# A nanobody against a Ralstonia copper-binding protein

A phenylalanine stands out from one helix of the target, a four-helix bundle copper-binding protein from Ralstonia, with small alanines around it and glutamates farther out. The binder is a 121-residue nanobody. All structures and changes in binding described here are computed, and none has been checked by experiment.

Target sequence: MPFARDSRSSPAGATNARSSDRFLECAQECERLALSVRVPPRIAAVARECSHFCYMAAALPGVETEHSSYFIYRSCMEHCAGLAFACAGLSGAAQCAELCCECEALCHERCGRAAL

Starting nanobody: DVQLVESGGGLVQPGGSLRLSCAASGFTSDRVRFGWFRQAPGKEREFIGSISSDGPQTFYAVSEKGRFTISRDNSKNTLYLQMNSLRPEDTAVYYCAAIILRSSGKPTFYWGQGTLVTVSS

Structure prediction before any mutation:
């Protein structure tokens, strides 16, 4: 049976684990795009950077008040938004764009909490 | 409802400068990000950069540092692309674009009709 999406009513720790899975999925898709021979070098470089920030975001323990957490989420958010946009001009990149938008939304939530 | 209208394209000599404008209207989402693309003859559309909806943060994929600058009017309805030190390889149709960022599903993209920039002696 294919995976069913987990409920978001779980405690914060479980929510962070699901967010980590989402960040990892996006990071892996960005890596795949970066290694594609059909991708222009400058887009591949952006995808590599986006992948790195997604992996860092996945490793965070959750939403905290630490400055390093905010910086990582902010950087991940900006790279995901930029790469999703860049994918609009690139055939075969629709899945990357979709995953990046989802991760941008997660990062935006985390930055919004910290910034407010 | 949604419209993006580019202007400011034209013929310019190598080493020259040009400022493109994009008038955006009809966007009601606060999750919209605006940006610029270009398409040279016979080439795929190329991402230049984008600007955040809530501030001055910019993201560039193509530009040589210091040559291209994306900015936004305080009114928030006009996007600019300042291009300096133009070269013949910058000749292209330049497109203003918008993306609506979503928590799930496919992003929605909007494109302007484009403005031609020709860099030639």
């Amino acid at each position: 049976m294919p995976f069913a999406r987990d409920s978001r009513s779980s405690p914060a720790g479980a929510t962070n684990a699901r967010s980590s899975d989402r960040f990892l999925e996006c990071a892996q898709e960005c890596e795949r795009l970066a290694l594609s021979v059909r991708v222009p070098p400058r887009i591949a470089a952006v995808a590599r950077e986006c992948s790195h920030f997604c992996y860092m975001a996945a490793a965070l323990p959750g939403v905290e008040t630490e400055h390093s957490s905010y910086f990582i989420y902010r950087s991940c958010m900006e790279h995901c938004a930029g790469l999703a946009f860049a994918c609009a001009g690139l055939s075969g990149a629709a899945q990357c764009a979709e995953l990046c938008c989802e991760c941008e939304a997660l990062c935006h939530e985390r930055c919004g909490r910290a910034a407010l | 409802d949604v419209q993006l209208v580019e202007s400011g394209g034209g013929l310019v000599q190598p080493g020259g400068s040009l400022r493109l404008s994009c008038a955006a209207s009809g966007f009601t989402s606060d999750r919209v990000r605006f940006g610029w693309f270009r398409q040279a003859p016979g080439k795929e559309r190329e991402f230049i950069g984008s600007i955040s909806s809530d501030g001055p943060q910019t993201f560039y994929a193509v530009s040589e540092k210091g040559r291209f600058t994306i900015s936004r009017d305080n009114s928030k309805n006009t996007l600019y692309l300042q291009m300096n030190s133009l070269r013949p390889e910058d000749t292209a149709v330049y497109y203003c674009a918008a993306i609506i960022l979503r928590s799930s599903g496919k992003p929605t993209f909007y494109w302007g009709q484009g403005t031609l920039v020709t860099v030639s002696s």

Numbering runs sequentially along each chain, without an antibody scheme. Residues belong to the nanobody unless marked as the target's.

At the start, framework residues Phe37 and Phe47, Ser50 in CDR2, and Ala97, Ile99 and Phe109 in CDR3 surround target Phe85. Arg31, Arg33 and Glu64 form salt bridges with target Glu104, Glu78 and Arg42, respectively. Each step mutates the working design, the best so far, and is compared with it.

## CDR3 and the hydrophobic centre

Step 1. What follows from changing lysine 106 to arginine and proline 107 to valine, both in CDR3?

Prediction: Computed binding goes down sharply, and the pair is dropped. Pro107 originally rests against target Ala97, Glu98 and Cys101, while Lys106 grazes target Glu98. The mutant cannot be placed reliably, so a loss of loop rigidity with the proline is only a possible cause.

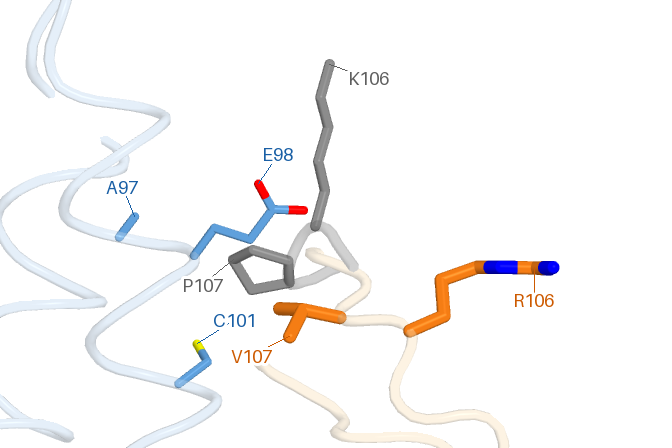
Proline 107 to valine and lysine 106 to arginine, with old side chains gray, new ones orange, and target Ala97, Glu98 and Cys101 blue. Each close-up shows one of several predicted models, with close polar atoms joined by dashes; a bond that most other predictions lack is treated as absent in the text.

Step 2. How does the design respond to alanine 97 to leucine and serine 104 to arginine, both in CDR3?

Prediction: Predicted binding is reduced, so neither stays. Leucine meets target Phe85 as alanine did, and Arg104 finds no lasting partner. Lys106 gains a salt bridge to target Glu98, but Arg33 loses its bridge to target Glu78, suggesting that extra bulk at the centre shifts the fit.

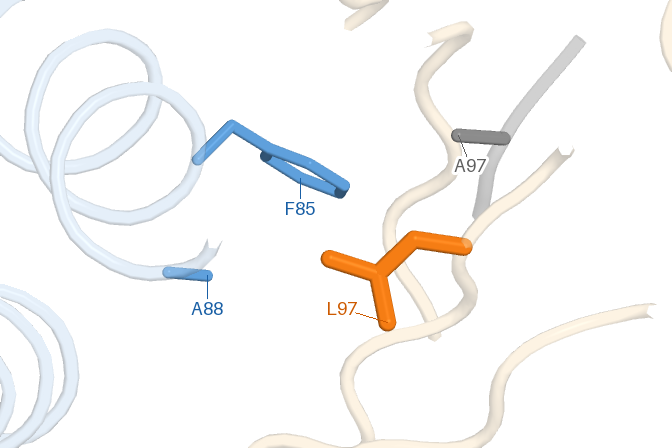
Alanine 97 to leucine, with target Phe85 and Ala88.

Step 3. What about phenylalanine 59 to serine in CDR2, with isoleucine 99 to tyrosine in CDR3?

Prediction: Computed binding goes down, and the working design stands. Tyr99 keeps target Ala84 and Phe85, reaches target Cys101 and hydrogen-bonds to target Glu104, which loses its bridge with Arg31. Serine gives up the ring's packing against target Val46, His79 and Gly82, and the losses may outweigh the gains.

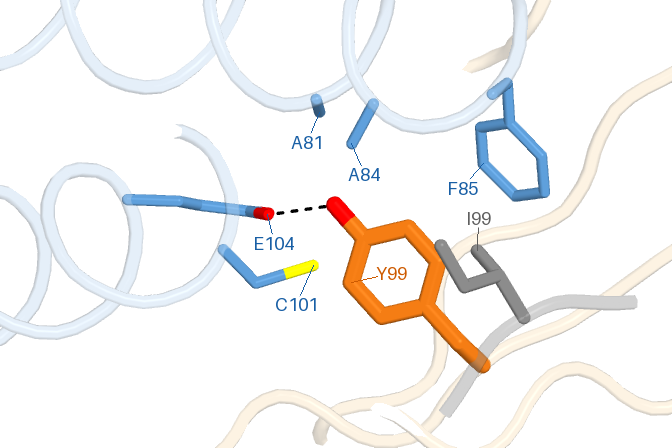
Isoleucine 99 to tyrosine, with target Ala84, Phe85, Cys101 and Glu104.

Step 4. What comes of phenylalanine 34 to glycine in CDR1 and leucine 101 to phenylalanine in CDR3?

Prediction: Predicted binding is essentially unchanged, and the pair is not adopted. Position 34 only skims target Phe85 either way. Phe101 adds target Ala81 and Cys101 to leucine's contact with target Glu104, but losses elsewhere, including the Arg33 salt bridge, may cancel that broader packing.

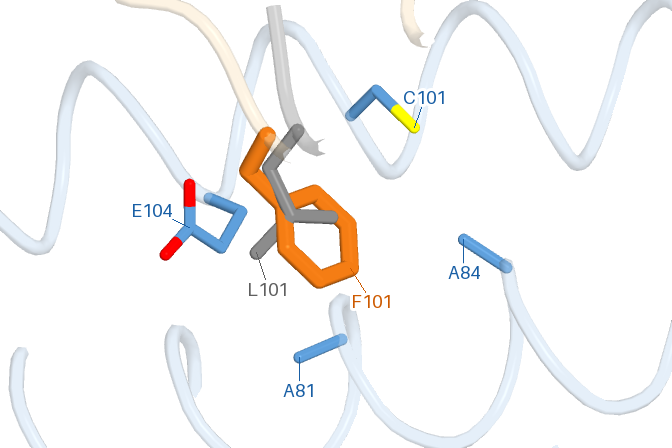
Leucine 101 to phenylalanine, with target Ala81, Cys101 and Glu104.

Step 5. How do arginine 31 to lysine in CDR1 and isoleucine 99 to aspartate in CDR3 fare?

Prediction: Predicted binding is greatly reduced, and both are discarded. Although still positive, Lys31 keeps neither the bridge to target Glu104 nor the contact with target His108. Asp99 loses isoleucine's packing against target Ala84 and Phe85, a nonpolar patch that probably suits a carboxylate poorly.

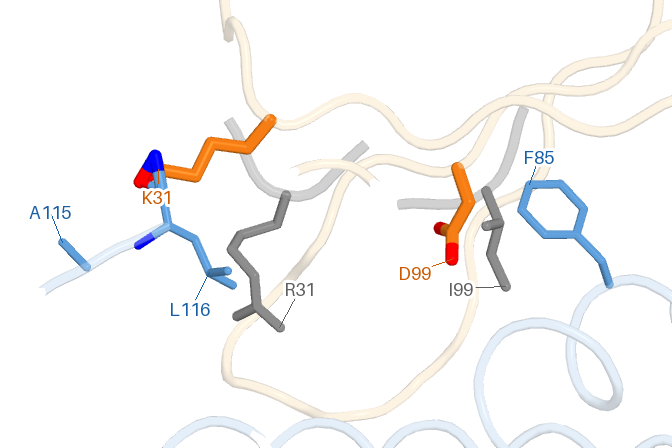
Arginine 31 to lysine and isoleucine 99 to aspartate, with the old binder laid onto the new pose and target Phe85, Ala115 and Leu116 drawn.

## The loops from centre to rim

Step 6. What is the effect of glutamine 57 to aspartate in CDR2 and glycine 105 to arginine in CDR3?

Prediction: Computed binding goes down, so neither is kept. Asp57 turns a hydrogen bond with target Arg74 into a salt bridge, but also lies against target Glu78, where repulsion may offset the attraction. Arg105 makes no stable contact, whereas glycine brushed target Glu98 and Glu102.

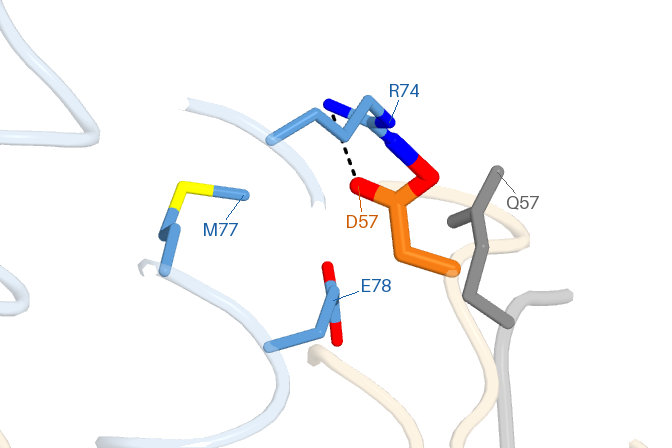
Glutamine 57 to aspartate, with target Arg74, Met77 and Glu78.

Step 7. What happens with alanine 97 to proline and serine 104 to histidine in CDR3?

Prediction: The pair reduces predicted binding and is set aside. Position 97 still contacts target Phe85, and position 104 still only grazes target Glu102. Elsewhere, Trp111 leaves target Ala88 while Asp54 gains a bridge to target Arg74. These contacts do not clearly explain the result.

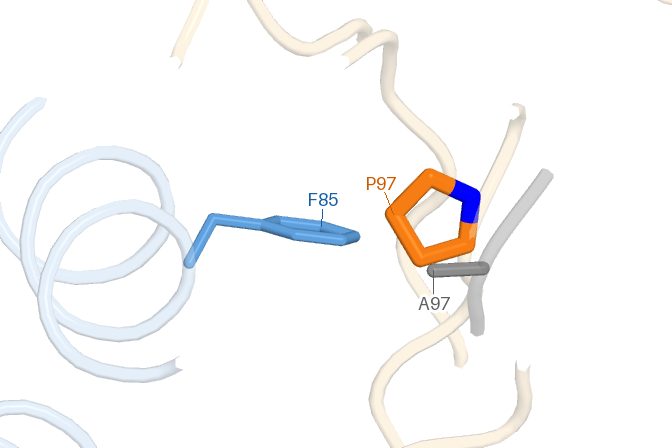
Alanine 97 to proline, with target Phe85.

Step 8. Where do arginine 31 to tyrosine in CDR1 and leucine 101 to threonine in CDR3 lead?

Prediction: Computed binding goes down steeply, and the working design stays. Both original residues contact target Glu104, one by charge and one by packing. Tyrosine cannot form that salt bridge and threonine has less reach, but no trustworthy complex emerges to show which matters.

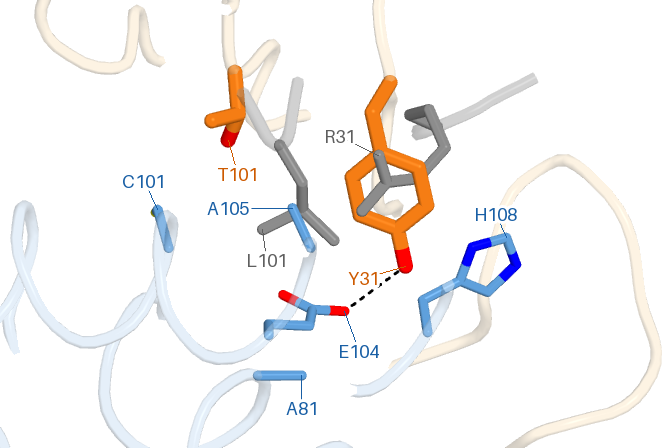
Arginine 31 to tyrosine and leucine 101 to threonine, with target Cys101, Glu104 and His108.

Step 9. What about glutamine 57 to glycine in CDR2, with arginine 102 to aspartate in CDR3?

Prediction: Predicted binding is much reduced, and both are dropped. Gln57 had hydrogen-bonded to target Arg74, and Arg102 had lightly touched target Cys101, Glu102 and Ala105. The new arrangement is uncertain, though losing that bond and reversing a charge near an acidic surface could both hurt.

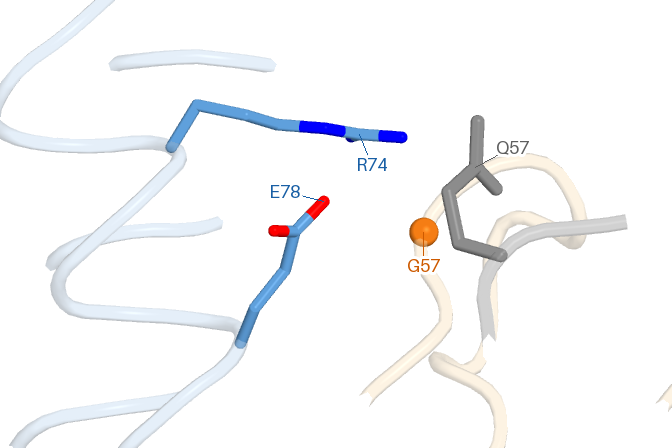
Glutamine 57 to glycine, with target Arg74 and Glu78.

Step 10. How does the design take glycine 105 to tyrosine and phenylalanine 109 to serine in CDR3?

Prediction: Computed binding goes down, and neither is retained. Tyr105 finds no consistent partner. Phe109 lay against target Phe85 and Ala88, whereas serine scarcely reaches the latter, and Ile99 also loses target Ala84. Thinner hydrophobic cover is a plausible cause.

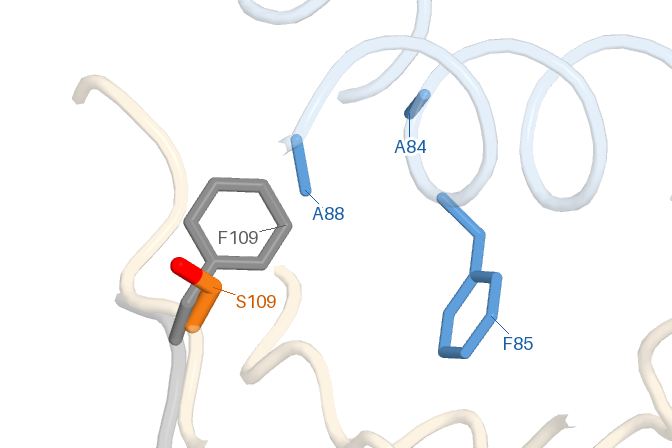
Phenylalanine 109 to serine, with target Ala84, Phe85 and Ala88.

Step 11. What results from aspartate 54 to asparagine in CDR2 and glycine 105 to serine in CDR3?

Prediction: Predicted binding is strongly reduced, so the pair is left behind. Asp54 had only brushed target Arg74, as Gly105 had target Glu98 and Glu102. The mutant has no dependable placement, and such faint contacts do not explain so large a loss.

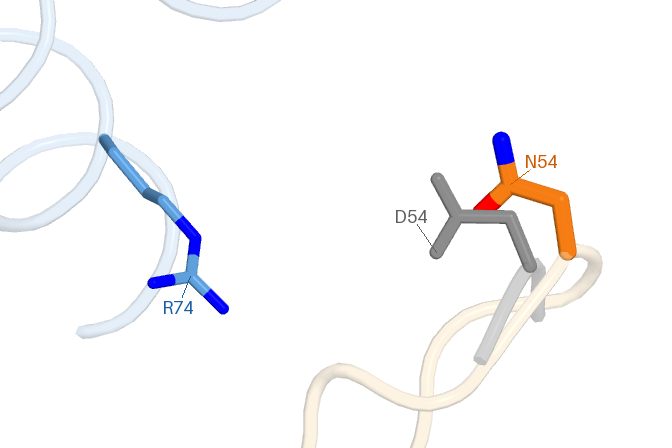
Aspartate 54 to asparagine, with target Arg74.

## The CDR1 arginines

Step 12. What follows from arginine 33 to leucine in CDR1 and phenylalanine 59 to leucine in CDR2?

Prediction: Computed binding goes far down, and both are discarded. The mutations remove the charge that paired with target Glu78 and the ring that covered target Val46, His79 and Gly82. Either loss could matter, and the new complex is too uncertain to read.

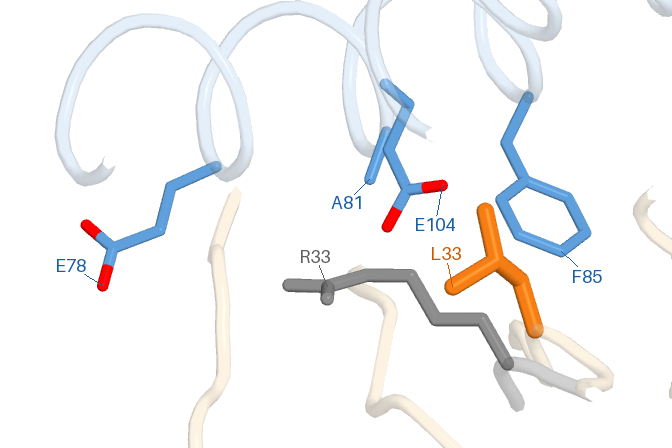
Arginine 33 to leucine, with target Glu78, Ala81 and Phe85.

Step 13. How do arginine 33 to asparagine in CDR1 and aspartate 54 to glycine in CDR2 fare?

Prediction: Predicted binding is reduced, leaving the working design as it is. Asn33 touches target Phe85 and hydrogen-bonds to target Glu104, while Gly54 has no lasting contact. The neutral amide may only partly make up for the lost bridge to target Glu78.

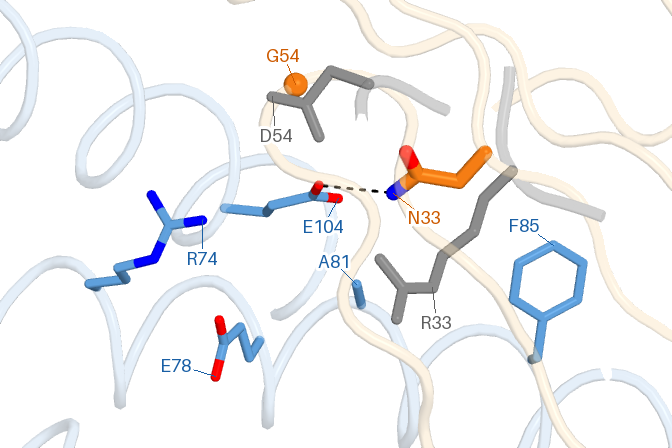
Arginine 33 to asparagine and aspartate 54 to glycine, with target Arg74, Glu78, Phe85 and Glu104.

Step 14. What comes of arginine 31 to threonine in CDR1 and arginine 102 to valine in CDR3?

Prediction: The pair sends computed binding sharply down and is dropped. No reliable bound structure is found. Two positive charges disappear near an acidic helix, including the one bridged to target Glu104, so weaker electrostatic attraction is a reasonable inference.

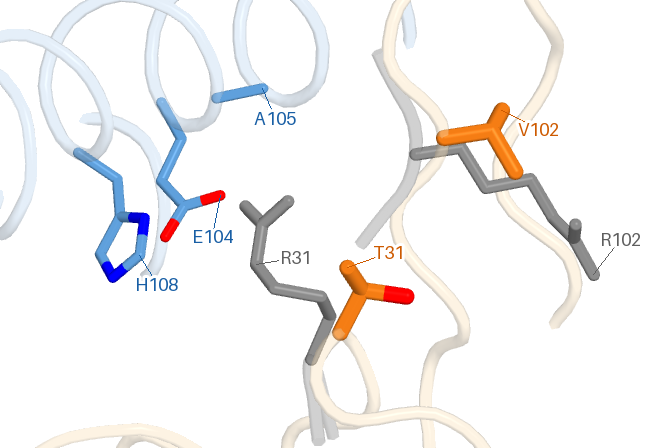
Arginine 102 to valine and arginine 31 to threonine, with target Glu104, Ala105 and His108.

Step 15. What happens with arginine 33 to isoleucine in CDR1 and glutamine 57 to glycine in CDR2?

Prediction: Predicted binding is greatly reduced, and neither stays. Isoleucine cannot bridge to target Glu78, and glycine has no side chain to offer target Arg74. The mutant's position is unresolved, but this edge of the interface may lose its polar anchoring.

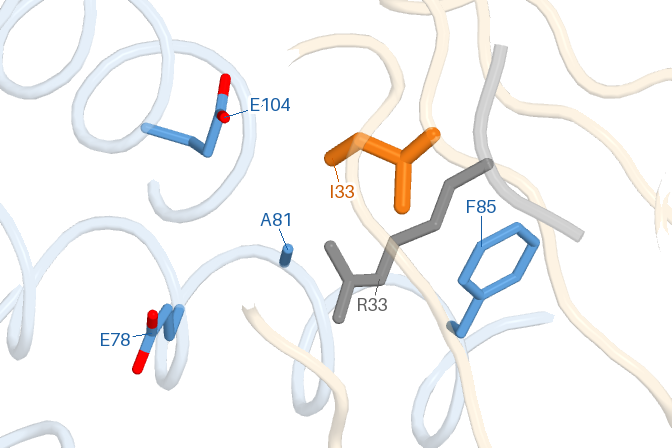
Arginine 33 to isoleucine, with target Glu78, Ala81 and Phe85.

## CDR3 beside the target's alanines

Step 16. What is the effect of lysine 106 to arginine and phenylalanine 109 to tyrosine in CDR3?

Prediction: Computed binding goes up, and both mutations enter the working design. Arg106 settles against target Glu98, which lysine only grazed. Tyr109 keeps target Ala88 and trades packing against target Phe85 for a hydrogen bond to the backbone of target Ala84. Elsewhere, Ser63 gains a hydrogen bond to target Arg42 while Gln57 loses its own to target Arg74. Arginine's reach and tyrosine's hydroxyl may both help, but their effects are not separated.

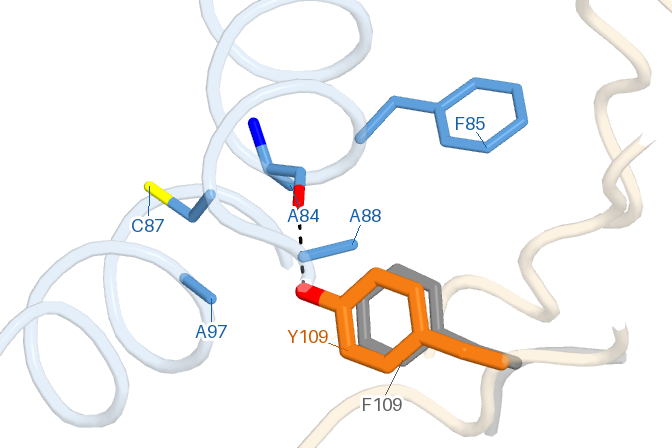
Phenylalanine 109 to tyrosine, with target Ala84, Phe85 and Ala88.

Step 17. Where do phenylalanine 34 to methionine in CDR1 and isoleucine 99 to valine in CDR3 lead?

Prediction: Predicted binding is improved over the new working design, and both are kept. Met34, like phenylalanine, only skims target Phe85. Val99 holds target Phe85 but releases target Ala84, while Phe37 gains target Ala86 and the Ser63 hydrogen bond disappears. A smaller nonpolar side chain may let the surfaces settle together, though the contacts give no clear explanation.

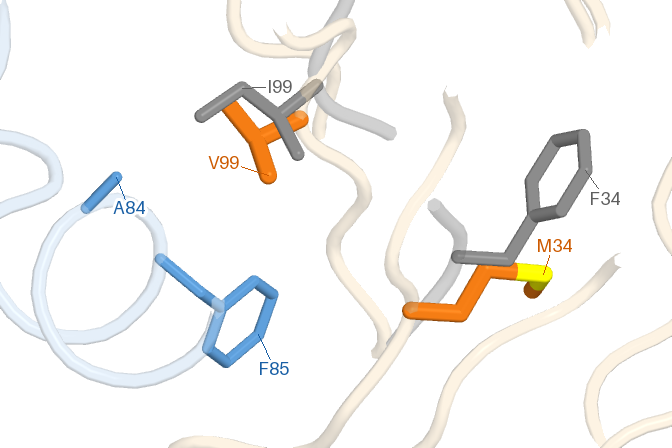
Isoleucine 99 to valine and phenylalanine 34 to methionine, with target Ala84 and Phe85.

## The whole interface

The best design carries Met34, Val99, Arg106 and Tyr109. Its predicted binding is greatly improved over the start, and its interface is modelled with moderate confidence.

Final nanobody: DVQLVESGGGLVQPGGSLRLSCAASGFTSDRVRMGWFRQAPGKEREFIGSISSDGPQTFYAVSEKGRFTISRDNSKNTLYLQMNSLRPEDTAVYYCAAVILRSSGRPTYYWGQGTLVTVSS

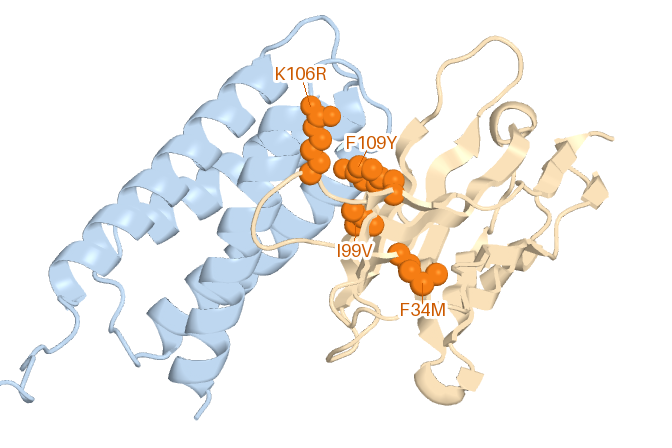
The final complex, with the target pale blue, the binder pale orange and side chains that differ from the start as orange spheres.

The predictions favor a largely nonpolar pocket around target Phe85, built from aromatic Phe37 and Phe47 and compact Ser50, Ala97 and Val99. Beside it, Tyr109 bonds to the backbone of target Ala84 and joins Trp111 against target Ala88. Leu101 and Pro107 cover target Cys101, and Tyr60 now lies against target Val46 and Gly82, which Phe59 contacted at the start.

Around this centre, they favor complementary charges: Arg31, Arg33 and Arg106 for target Glu104, Glu78 and Glu98, respectively, and Glu46 and Glu64 for target Arg42.

Because the mutations come in pairs, lessons about single positions remain inferences. With that limit, the predictions argue against replacing either CDR1 arginine, enlarging Ala97, putting a negative charge at position 99 or near the target's glutamates, and cutting the aromatic side chains at 59 or 109 down to serine.